Scientist: The surface our nanobody covers is mostly a face of beta strands, with loops at its edges. It belongs to late endosomal/lysosomal adaptor and MAPK and MTOR activator 5 from Naegleria.

The target sequence, possibly a single domain, is: MDESVKQLNQQVQSQEEEILGYCCADNNGFCINSFGNLENNAEATSGYIRGILKRANRLALSNGQSNPVVVVECDSTKYILQSQDNANVCVVRKSSQNNLSSESEQEKE

The starting nanobody is: QVQLVESGGGLVQAGGSLRLSCAASGFTNPILFEHWYRQAPGKEREWVAAIIVSSGRTHYADSVKGRFTISRDNAKNTVYLQMNSLKPEDTAVYYCNVYSRANSYSFLQYWGQGTQVTVSA

Predicted starting complex, target first:
């Protein structure tokens, strides 16, 4: 039982390592590059990424902190946002709840 | 200790080719994706190419599409940039940039020291 749980946790962790998409915006909100599931809406996504990180940076700095990480957790995916220098980066991975969502959809059939 | 060592730069005439390498060592967490950037004198650093380690998928800036190819040897933990049909405007210091996992959510960015590419007319 304990070994089965450890193996399942490693499998879930491996799925979370998979990169589904990427988008990088400059400080003006223009797309530097994008790939994966963010490609088709890269320019709008770049604006959102920059806007979110600009606000997160101000929140952190006003409270004596720096280098915030923003995580937006959705039903099937999560967005991990970080900034460094002039790069505003969003990486997309599977959500930890992805298997539960798939089971619900399967039951509708 | 994490190290990124670029090599393969040099002087080449327009129309020529060069292959850059970036050897990564000392990483204790998975490398997620890698970029090549370049910076010409008096200009801002600009993105050139990217590769996702897990899938091998590649992406390029418009200015280099069809001329440059990014690739990776996973066994050697080394990323390459094959540069063909070089133009004088490709003259720059080329930097390797690596993103590794830091924890469940975050990542760390690392830069190499750069390697000079000079393309003469």
């Amino acid at each position: 039982m304990d070994e089965s749980v450890k193996q399942l946790n490693q499998q879930v962790q491996s799925q979370e390592e998979e990169i589904l998409g990427y988008c990088c915006a400059d400080n003006n909100g223009f797309c530097i590059n994008s790939f994966g599931n963010l490609e088709n809406n890269a320019e709008a996504t770049s604006g959102y990424i920059r806007g979110i990180l600009k606000r997160a940076n101000r929140l952190a700095l006003s409270n004596g902190q720096s280098n915030p990480v923003v995580v937006v957790e959705c039903d099937s995916t999560k967005y991990i946002l970080q900034s460094q220098d002039n790069a505003n980066v969003c990486v997309v991975r599977k959500s930890s709840q992805n298997n539960l969502s798939s089971e619900s959809e399967q039951e509708k059939e | 200790q994490v190290q990124l060592v670029e090599s393969g730069g040099g002087l080449v005439q327009a129309g020529g080719s060069l292959r850059l390498s970036c050897a990564a060592s000392g990483f204790t967490n998975p490398i997620l994706f890698e970029h090549w950037y370049r910076q010409a004198p008096g200009k801002e650093r600009e993105w050139v190419a990217a590769i996702i380690v897990s899938s091998g998928r590649t992406h390029y800036a418009d200015s280099v599409k069809g001329r440059f190819t990014i690739s990776r040897d996973n066994a050697k933990n080394t990323v390459y940039l094959q540069m063909n049909s070089l133009k004088p405007e490709d003259t720059a210091v080329y930097y390797c940039n690596v993103y590794s996992r830091a924890n469940s959510y975050s990542f760390l960015q690392y830069w190499g020291q750069g390697t000079q590419v000079t393309v003469s007319a």

Colleague: All structures and outcomes here are computed, and none has been checked by experiment. Numbering runs sequentially along each chain rather than following an antibody scheme, and every edit is on the binder.

Scientist: The first candidate has histidine in place of Asn29 in CDR1 and proline in place of Ser104 in CDR3. Asn29 has no lasting contact, while Ser104 makes a backbone hydrogen bond with target Arg93. Is it predicted to bind more tightly?

Colleague: No, predicted binding is essentially unchanged, so we keep the starting design. His29 also finds no partner, and Pro104 only grazes target Lys78, Ile80 and Arg93. Binder Arg101 loses its salt bridge to target Glu17, apparently at little net cost.

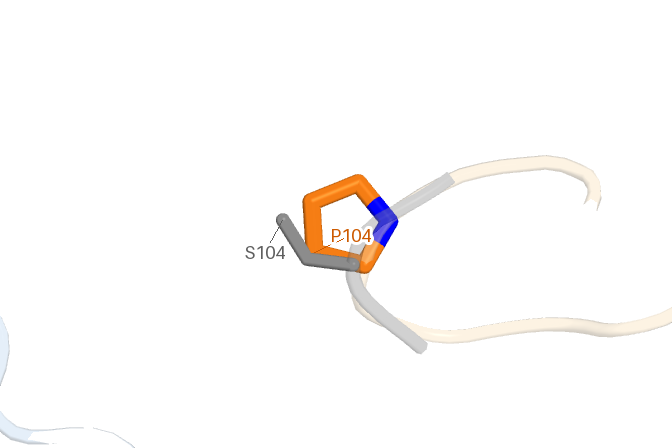
Proline in place of Ser104, with the old side chain gray and the new one orange; target residues, blue in these close-ups, are too distant to appear. Throughout, dashed lines are the polar contacts of just the one model drawn; the description keeps to bonds found in a majority of the models.

Scientist: CDR3's Tyr105 rests against target Val71. What's the predicted effect of asparagine in its place?

Colleague: Positive, and this becomes the current lead. Asn105 keeps the Val71 contact and adds a hydrogen bond to target Lys78. Its small amide can accept a bond from lysine, which may explain the gain here.

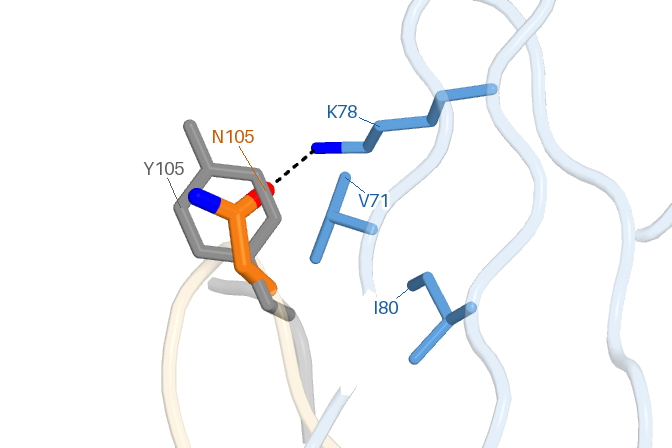
Asparagine in place of Tyr105, with target Val71, Lys78 and Ile80.

Scientist: Say whether arginine in place of Ala50 in CDR2, with glutamate in place of Ser106 in CDR3, raises predicted binding. The old residues touch target Phe35 and Val69, respectively.

Colleague: It doesn't; it lowers it, and both are dropped. Those contacts survive, and Arg50 hydrogen-bonds to target Asn33 and the Ser34 backbone, but binder Ile52 leaves target Ile19. Placing charges against nonpolar side chains may cost more than the new bonds return.

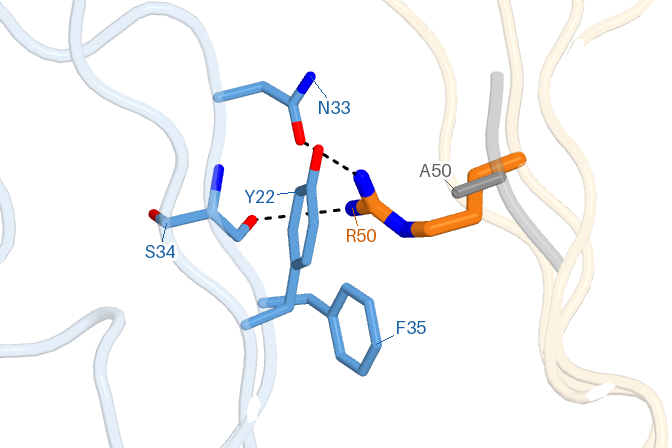
Arginine in place of Ala50, with target Tyr22, Asn33, Ser34 and Phe35.

Scientist: In the current lead, Arg101 sits near target Arg93, and Gln109 lies against target Gln84 and hydrogen-bonds to it. Could you tell me whether glutamate in place of Arg101 and phenylalanine in place of Gln109, both in CDR3, improve affinity?

Colleague: Yes, predicted affinity improves, and both join the current lead. Glu101 forms a salt bridge with Arg93, Phe109 spreads across target Gln82 and Gln84, and binder Trp111 now hydrogen-bonds to Gln84. Turning repulsion into attraction and covering more surface could each contribute.

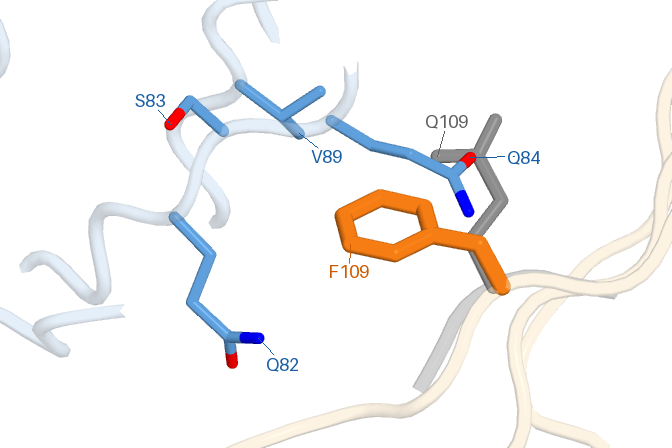
Phenylalanine in place of Gln109, with target Gln82, Ser83, Gln84 and Val89.

Scientist: Evaluate tyrosine in place of Asn105 with threonine in place of Phe107. Asn105 meets target Val71 and Lys78. Phe107, also in CDR3, nestles against target Ile80, Gln82 and Val91, with a backbone hydrogen bond to Gln82.

Colleague: It probably falls far below the current lead, which stays. Tyr105 touches both partners without the hydrogen bond, and binder Ser104 loses its bond to target Arg93. Thr107 keeps only the backbone bond. I suspect the missing ring, since threonine is too short to cover that largely hydrophobic patch.

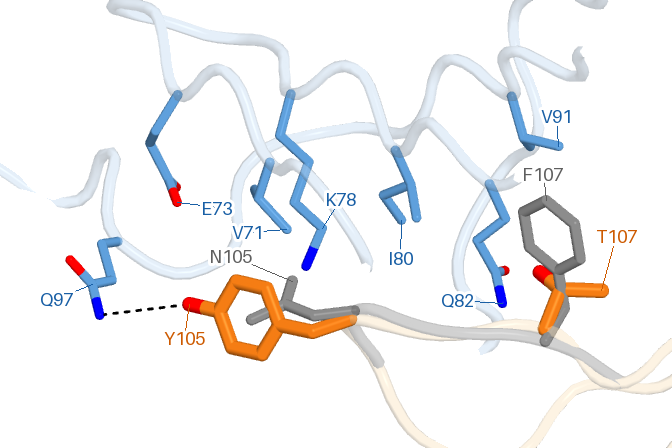
Tyrosine in place of Asn105 and threonine in place of Phe107, with target Val71, Lys78, Ile80, Gln82 and Val91.

Scientist: Take glutamine in place of Glu101, the salt-bridge partner of target Arg93, and tyrosine in place of Phe107, on that same patch. Is binding tighter?

Colleague: No, it's predicted to be weaker, so neither is kept. Tyr107 preserves the ring's contacts, but Gln101 offers Arg93 only a hydrogen bond, and binder Ser104 lets go of Arg93. The lost charge or a hydroxyl in nonpolar surroundings could be responsible.

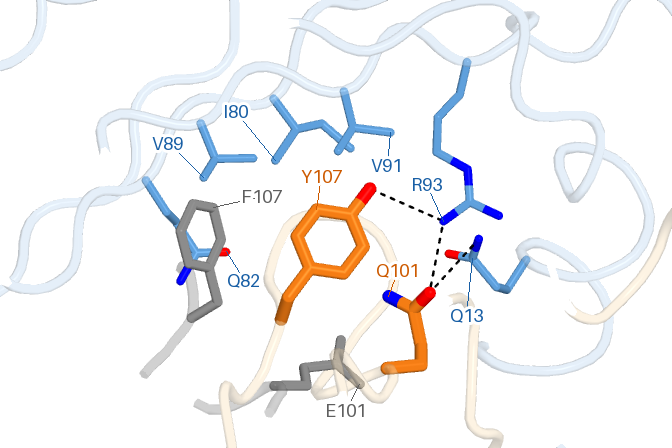
Tyrosine in place of Phe107 and glutamine in place of Glu101, with target Ile80, Gln82, Val91 and Arg93.

Scientist: Asn103 in CDR3 just brushes target Arg93. What's the predicted effect of threonine in its place?

Colleague: Neutral, so asparagine stays. Thr103 makes the same faint contact, and probably neither small polar residue contributes much.

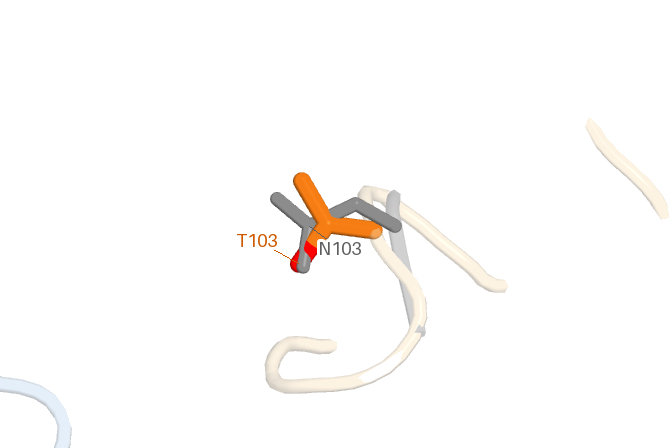
Threonine in place of Asn103, with no target residue near enough to draw.

Scientist: In CDR1, Asn29 has no steady partner, while Phe33 contacts target Ile19, Tyr22 and Val91. Does serine in place of Asn29, with leucine in place of Phe33, raise predicted binding?

Colleague: It does, and both enter the current lead. Ser29 remains unengaged, while Leu33 keeps Ile19 and Tyr22 and trades Val91 for target Phe35. A smaller branched side chain may fit better among those rings, though the edits aren't separated.

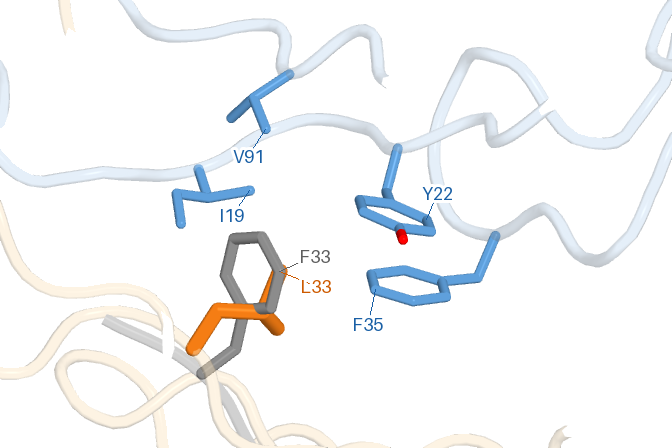
Leucine in place of Phe33, with target Ile19, Tyr22, Phe35 and Val91.

Scientist: CDR1's His35 leans on target Tyr22, and Ser106 on target Val69. Would arginine in place of His35 and threonine in place of Ser106 improve affinity?

Colleague: No, predicted affinity drops sharply, and we discard both. The binder has no reliable placement, so I can't describe new contacts. A long, charged arginine might not fit beside Tyr22, but that is conjecture.

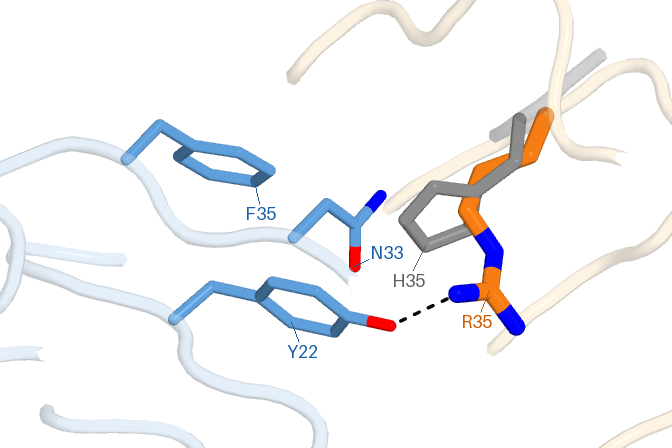
Arginine in place of His35, with target Tyr22, Asn33 and Phe35.

Scientist: How does glutamine in place of His59 compare with the current lead? That CDR2 histidine lies against target Phe35.

Colleague: It probably performs far worse, so histidine stays. Gln59 still touches Phe35 and hydrogen-bonds to the backbone of target Ser34. Binder Trp47 gains contact with target Ile32, and binder Arg57 a salt bridge to target Glu39. Those contacts don't explain the drop; perhaps Phe35 prefers a flat ring as its neighbor.

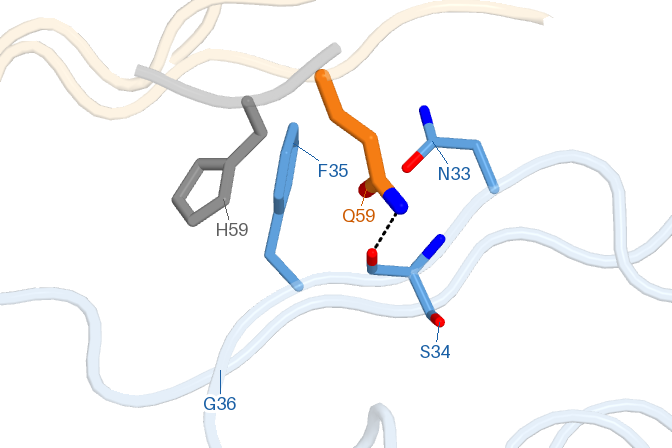
Glutamine in place of His59, with target Asn33, Ser34, Phe35 and Gly36.

Scientist: Leu32 in CDR1 skims target Ile19 and Arg93, while Asn105 touches target Val71 and bonds to Lys78. With tyrosine in place of Leu32 and methionine in place of Asn105, is binding tighter?

Colleague: No, it's predicted to be much weaker, and neither stays. Tyr32 reaches target Glu17 and Ile19 and hydrogen-bonds to Arg93, while binder Ser104 loses its Arg93 bond. Met105 keeps only Val71. Together they may unsettle this edge of CDR3.

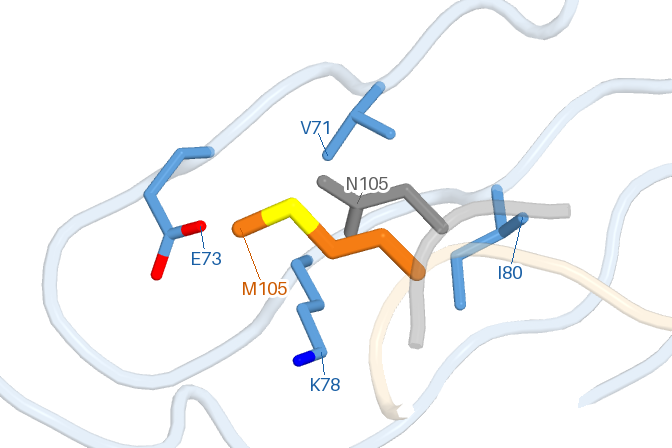
Methionine in place of Asn105, with target Val71, Glu73, Lys78 and Ile80.

Scientist: What's the predicted effect of aspartate in place of Ser54 and proline in place of Ser104? Ser54, in CDR2, grazes target Glu18, and Ser104 now has backbone hydrogen bonds with target Lys78 and Arg93.

Colleague: Neutral, leaving the current lead unchanged. Asp54 remains peripheral, and Pro104 retains both bonds, presumably through its carbonyl oxygen, which needs no help from a serine side chain.

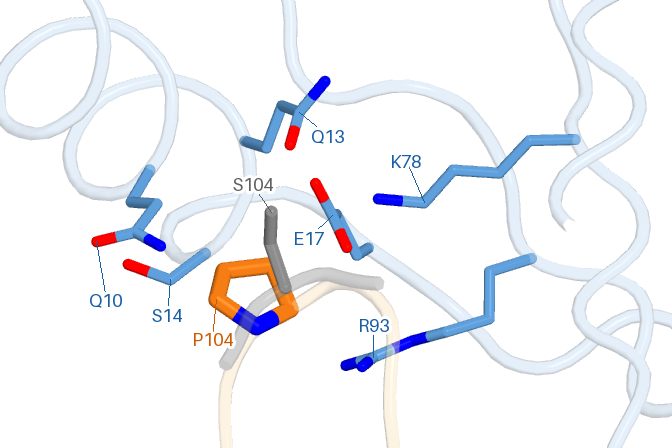
Proline in place of Ser104, with target Glu17, Lys78 and Arg93 among the residues drawn.

Scientist: Say whether tyrosine in place of Asn105, with glutamine in place of Phe109, raises predicted binding. Asn105 engages target Val71 and Lys78, and Phe109 covers target Gln82 and Gln84.

Colleague: It doesn't; it lowers it, so both are dropped. Tyr105 touches Val71 and Lys78 and hydrogen-bonds to target Glu73 and Gln97. Binder Ser104 loses its Arg93 bond but gains bonds to target Glu17 and Lys78. Gln109 bonds to Gln84 but leaves Gln82. The added polar contacts may not replace the ring's coverage.

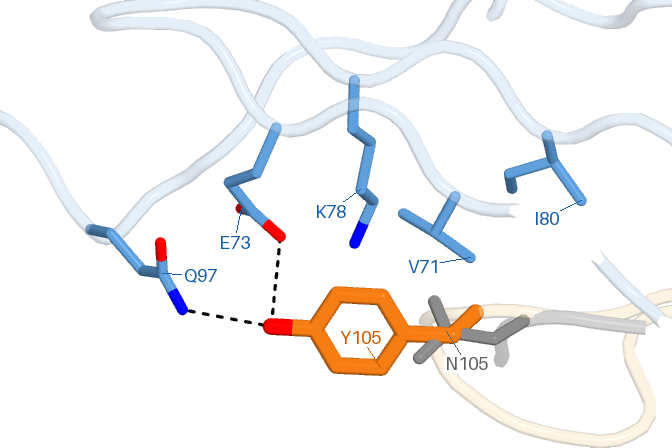
Tyrosine in place of Asn105, with target Val71, Glu73, Lys78, Ile80 and Gln97.

Scientist: Leu33 sits among target Ile19, Tyr22 and Phe35, and Ser104's backbone holds target Lys78 and Arg93. Does affinity improve with tyrosine in place of Leu33 and isoleucine in place of Ser104?

Colleague: No, predicted affinity falls steeply, and the current lead stands. Tyr33 retains only Tyr22, and Ile104 loses both bonds. The binder shifts, its Ile52 leaving target Ile19. Added bulk at either position could be displacing it.

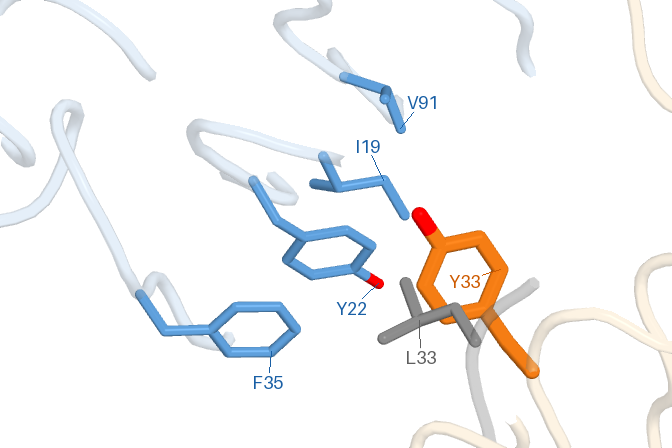
Tyrosine in place of Leu33, with target Ile19, Tyr22, Phe35 and Val91.

Scientist: Evaluate tryptophan in place of Tyr99 and arginine in place of Asn105. CDR3's Tyr99 touches target Tyr22 and Val89 and hydrogen-bonds to Tyr22. Asn105 has its target partners Val71 and Lys78.

Colleague: It probably underperforms the current lead by a wide margin, so neither is adopted. Trp99 keeps only Val89, and Arg105 only Val71. The binder moves, losing Ile52's contact with target Ile19 and Ser104's bond to target Arg93. Tryptophan lacks tyrosine's hydroxyl, and arginine may repel Lys78; either could matter.

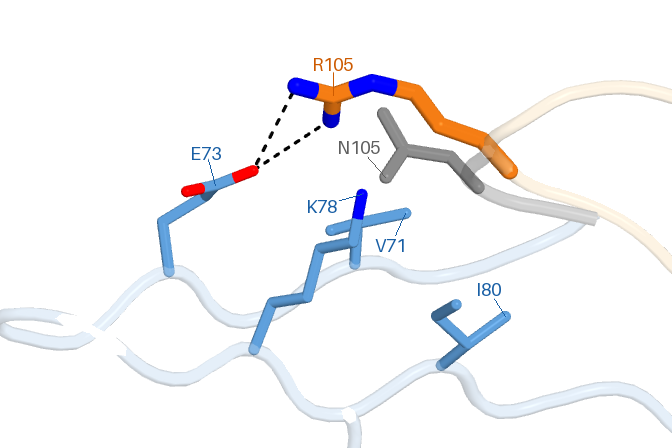
Arginine in place of Asn105, with target Val71, Glu73, Lys78 and Ile80.

Scientist: Ser54 and Asn103 only brush target Glu18 and Arg93, respectively. Does arginine in place of each give tighter binding?

Colleague: No, the prediction is weaker binding, and both are set aside. Arg54 merely skims target Gln13, Ser14 and Glu17, and Arg103 finds no stable partner. Binder Ser104 loses its bonds to target Lys78 and Arg93, possibly because extra positive charge pushes the loop away.

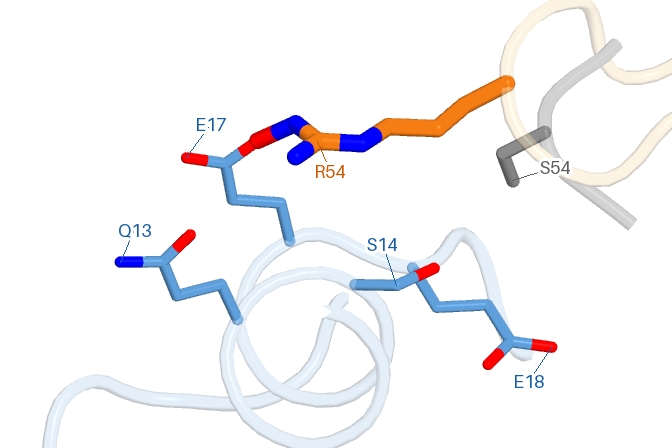
Arginine in place of Ser54, with target Gln13, Ser14, Glu17 and Glu18.

Scientist: What's the predicted effect of tyrosine in place of Asn105 alone, where the amide meets target Val71 and Lys78?

Colleague: Neutral, so asparagine stays. Tyr105 contacts Val71, Lys78 and target Glu73 without the hydrogen bond, and binder Ser104 bonds to target Glu17 instead of Arg93. Broader contact may compensate, so asparagine's earlier advantage seems to depend on context. This also points to Gln109, and less directly Thr107, as the harmful edits in the pairs containing Tyr105.

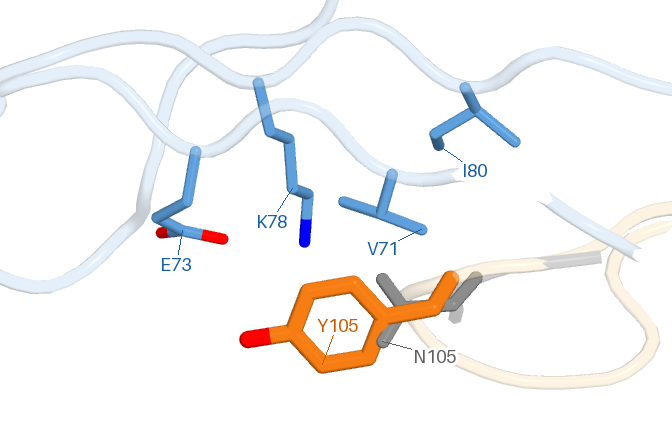
Tyrosine in place of Asn105, with target Val71, Glu73, Lys78 and Ile80.

Scientist: Ser106 touches target Val69, and Phe109 covers target Gln82 and Gln84. Does glycine in place of Ser106, with methionine in place of Phe109, raise predicted binding?

Colleague: It doesn't; it lowers it, and we keep neither. Met109 reaches both glutamines, but Gly106 makes only slight contact, and binder Ser104 loses both backbone bonds. Glycine may loosen the loop, or methionine may substitute poorly for a flat ring.

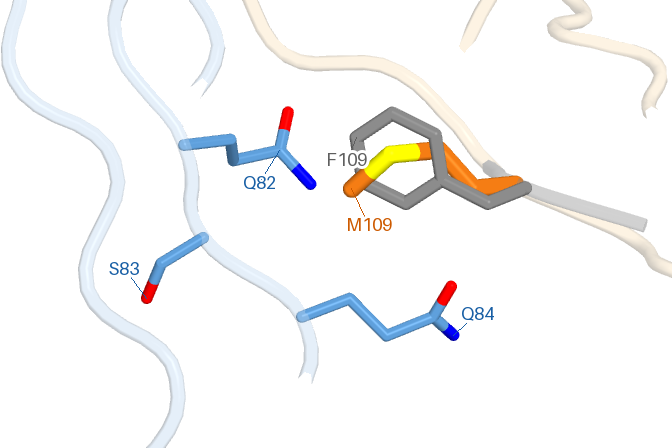
Methionine in place of Phe109, with target Gln82, Ser83 and Gln84.

Scientist: Would proline in place of Ser104 alone improve affinity, given the backbone bonds there to target Lys78 and Arg93?

Colleague: No, predicted affinity is steady, so serine stays. Pro104 preserves both bonds, suggesting that the loop's shape already accommodates proline.

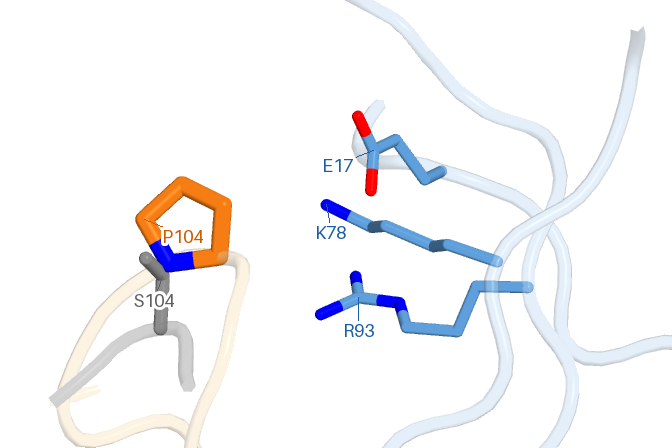
Proline in place of Ser104, with target Glu17, Lys78 and Arg93.

Scientist: Which design comes out best overall?

Colleague: The current lead, carrying Ser29, Leu33, Glu101, Asn105 and Phe109. It is predicted to bind far better than the starting design, with a confidently modelled interface.

Its sequence is: QVQLVESGGGLVQAGGSLRLSCAASGFTSPILLEHWYRQAPGKEREWVAAIIVSSGRTHYADSVKGRFTISRDNAKNTVYLQMNSLKPEDTAVYYCNVYSEANSNSFLFYWGQGTQVTVSA

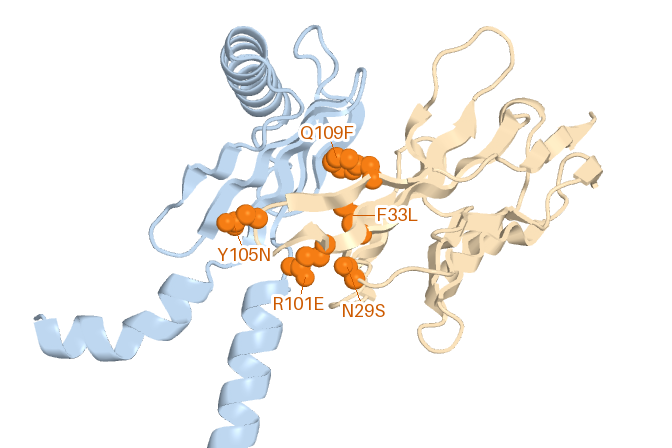
The whole final complex, with the target pale blue, the binder pale orange and the side chains that differ from the start as orange spheres.

Scientist: What does this target want from a binder?

Colleague: The predictions favor close, largely nonpolar contact around target Ile19, Tyr22 and Phe35, supplied by the binder's compact Leu33, Ala50 and Ile52 and the rings of His35, His59 and Tyr99. In CDR3, they favor phenylalanine at 107 against target Ile80, Gln82 and Val91, and at 109 across target Gln82 and Gln84.

Near target Lys78 and Arg93, they favor a negative charge at binder position 101, serine or proline at 104 to present the backbone, and asparagine at 105, where tyrosine is also tolerated in the final design. Small Ser106 suits target Val69.

They argue against replacing His59 with glutamine or giving up either CDR3 phenylalanine. Every candidate that introduces arginine fares worse, though always with two edits at once. Extra hydrogen bonds alone are a poor guide, since several candidates gain them and still lose predicted affinity.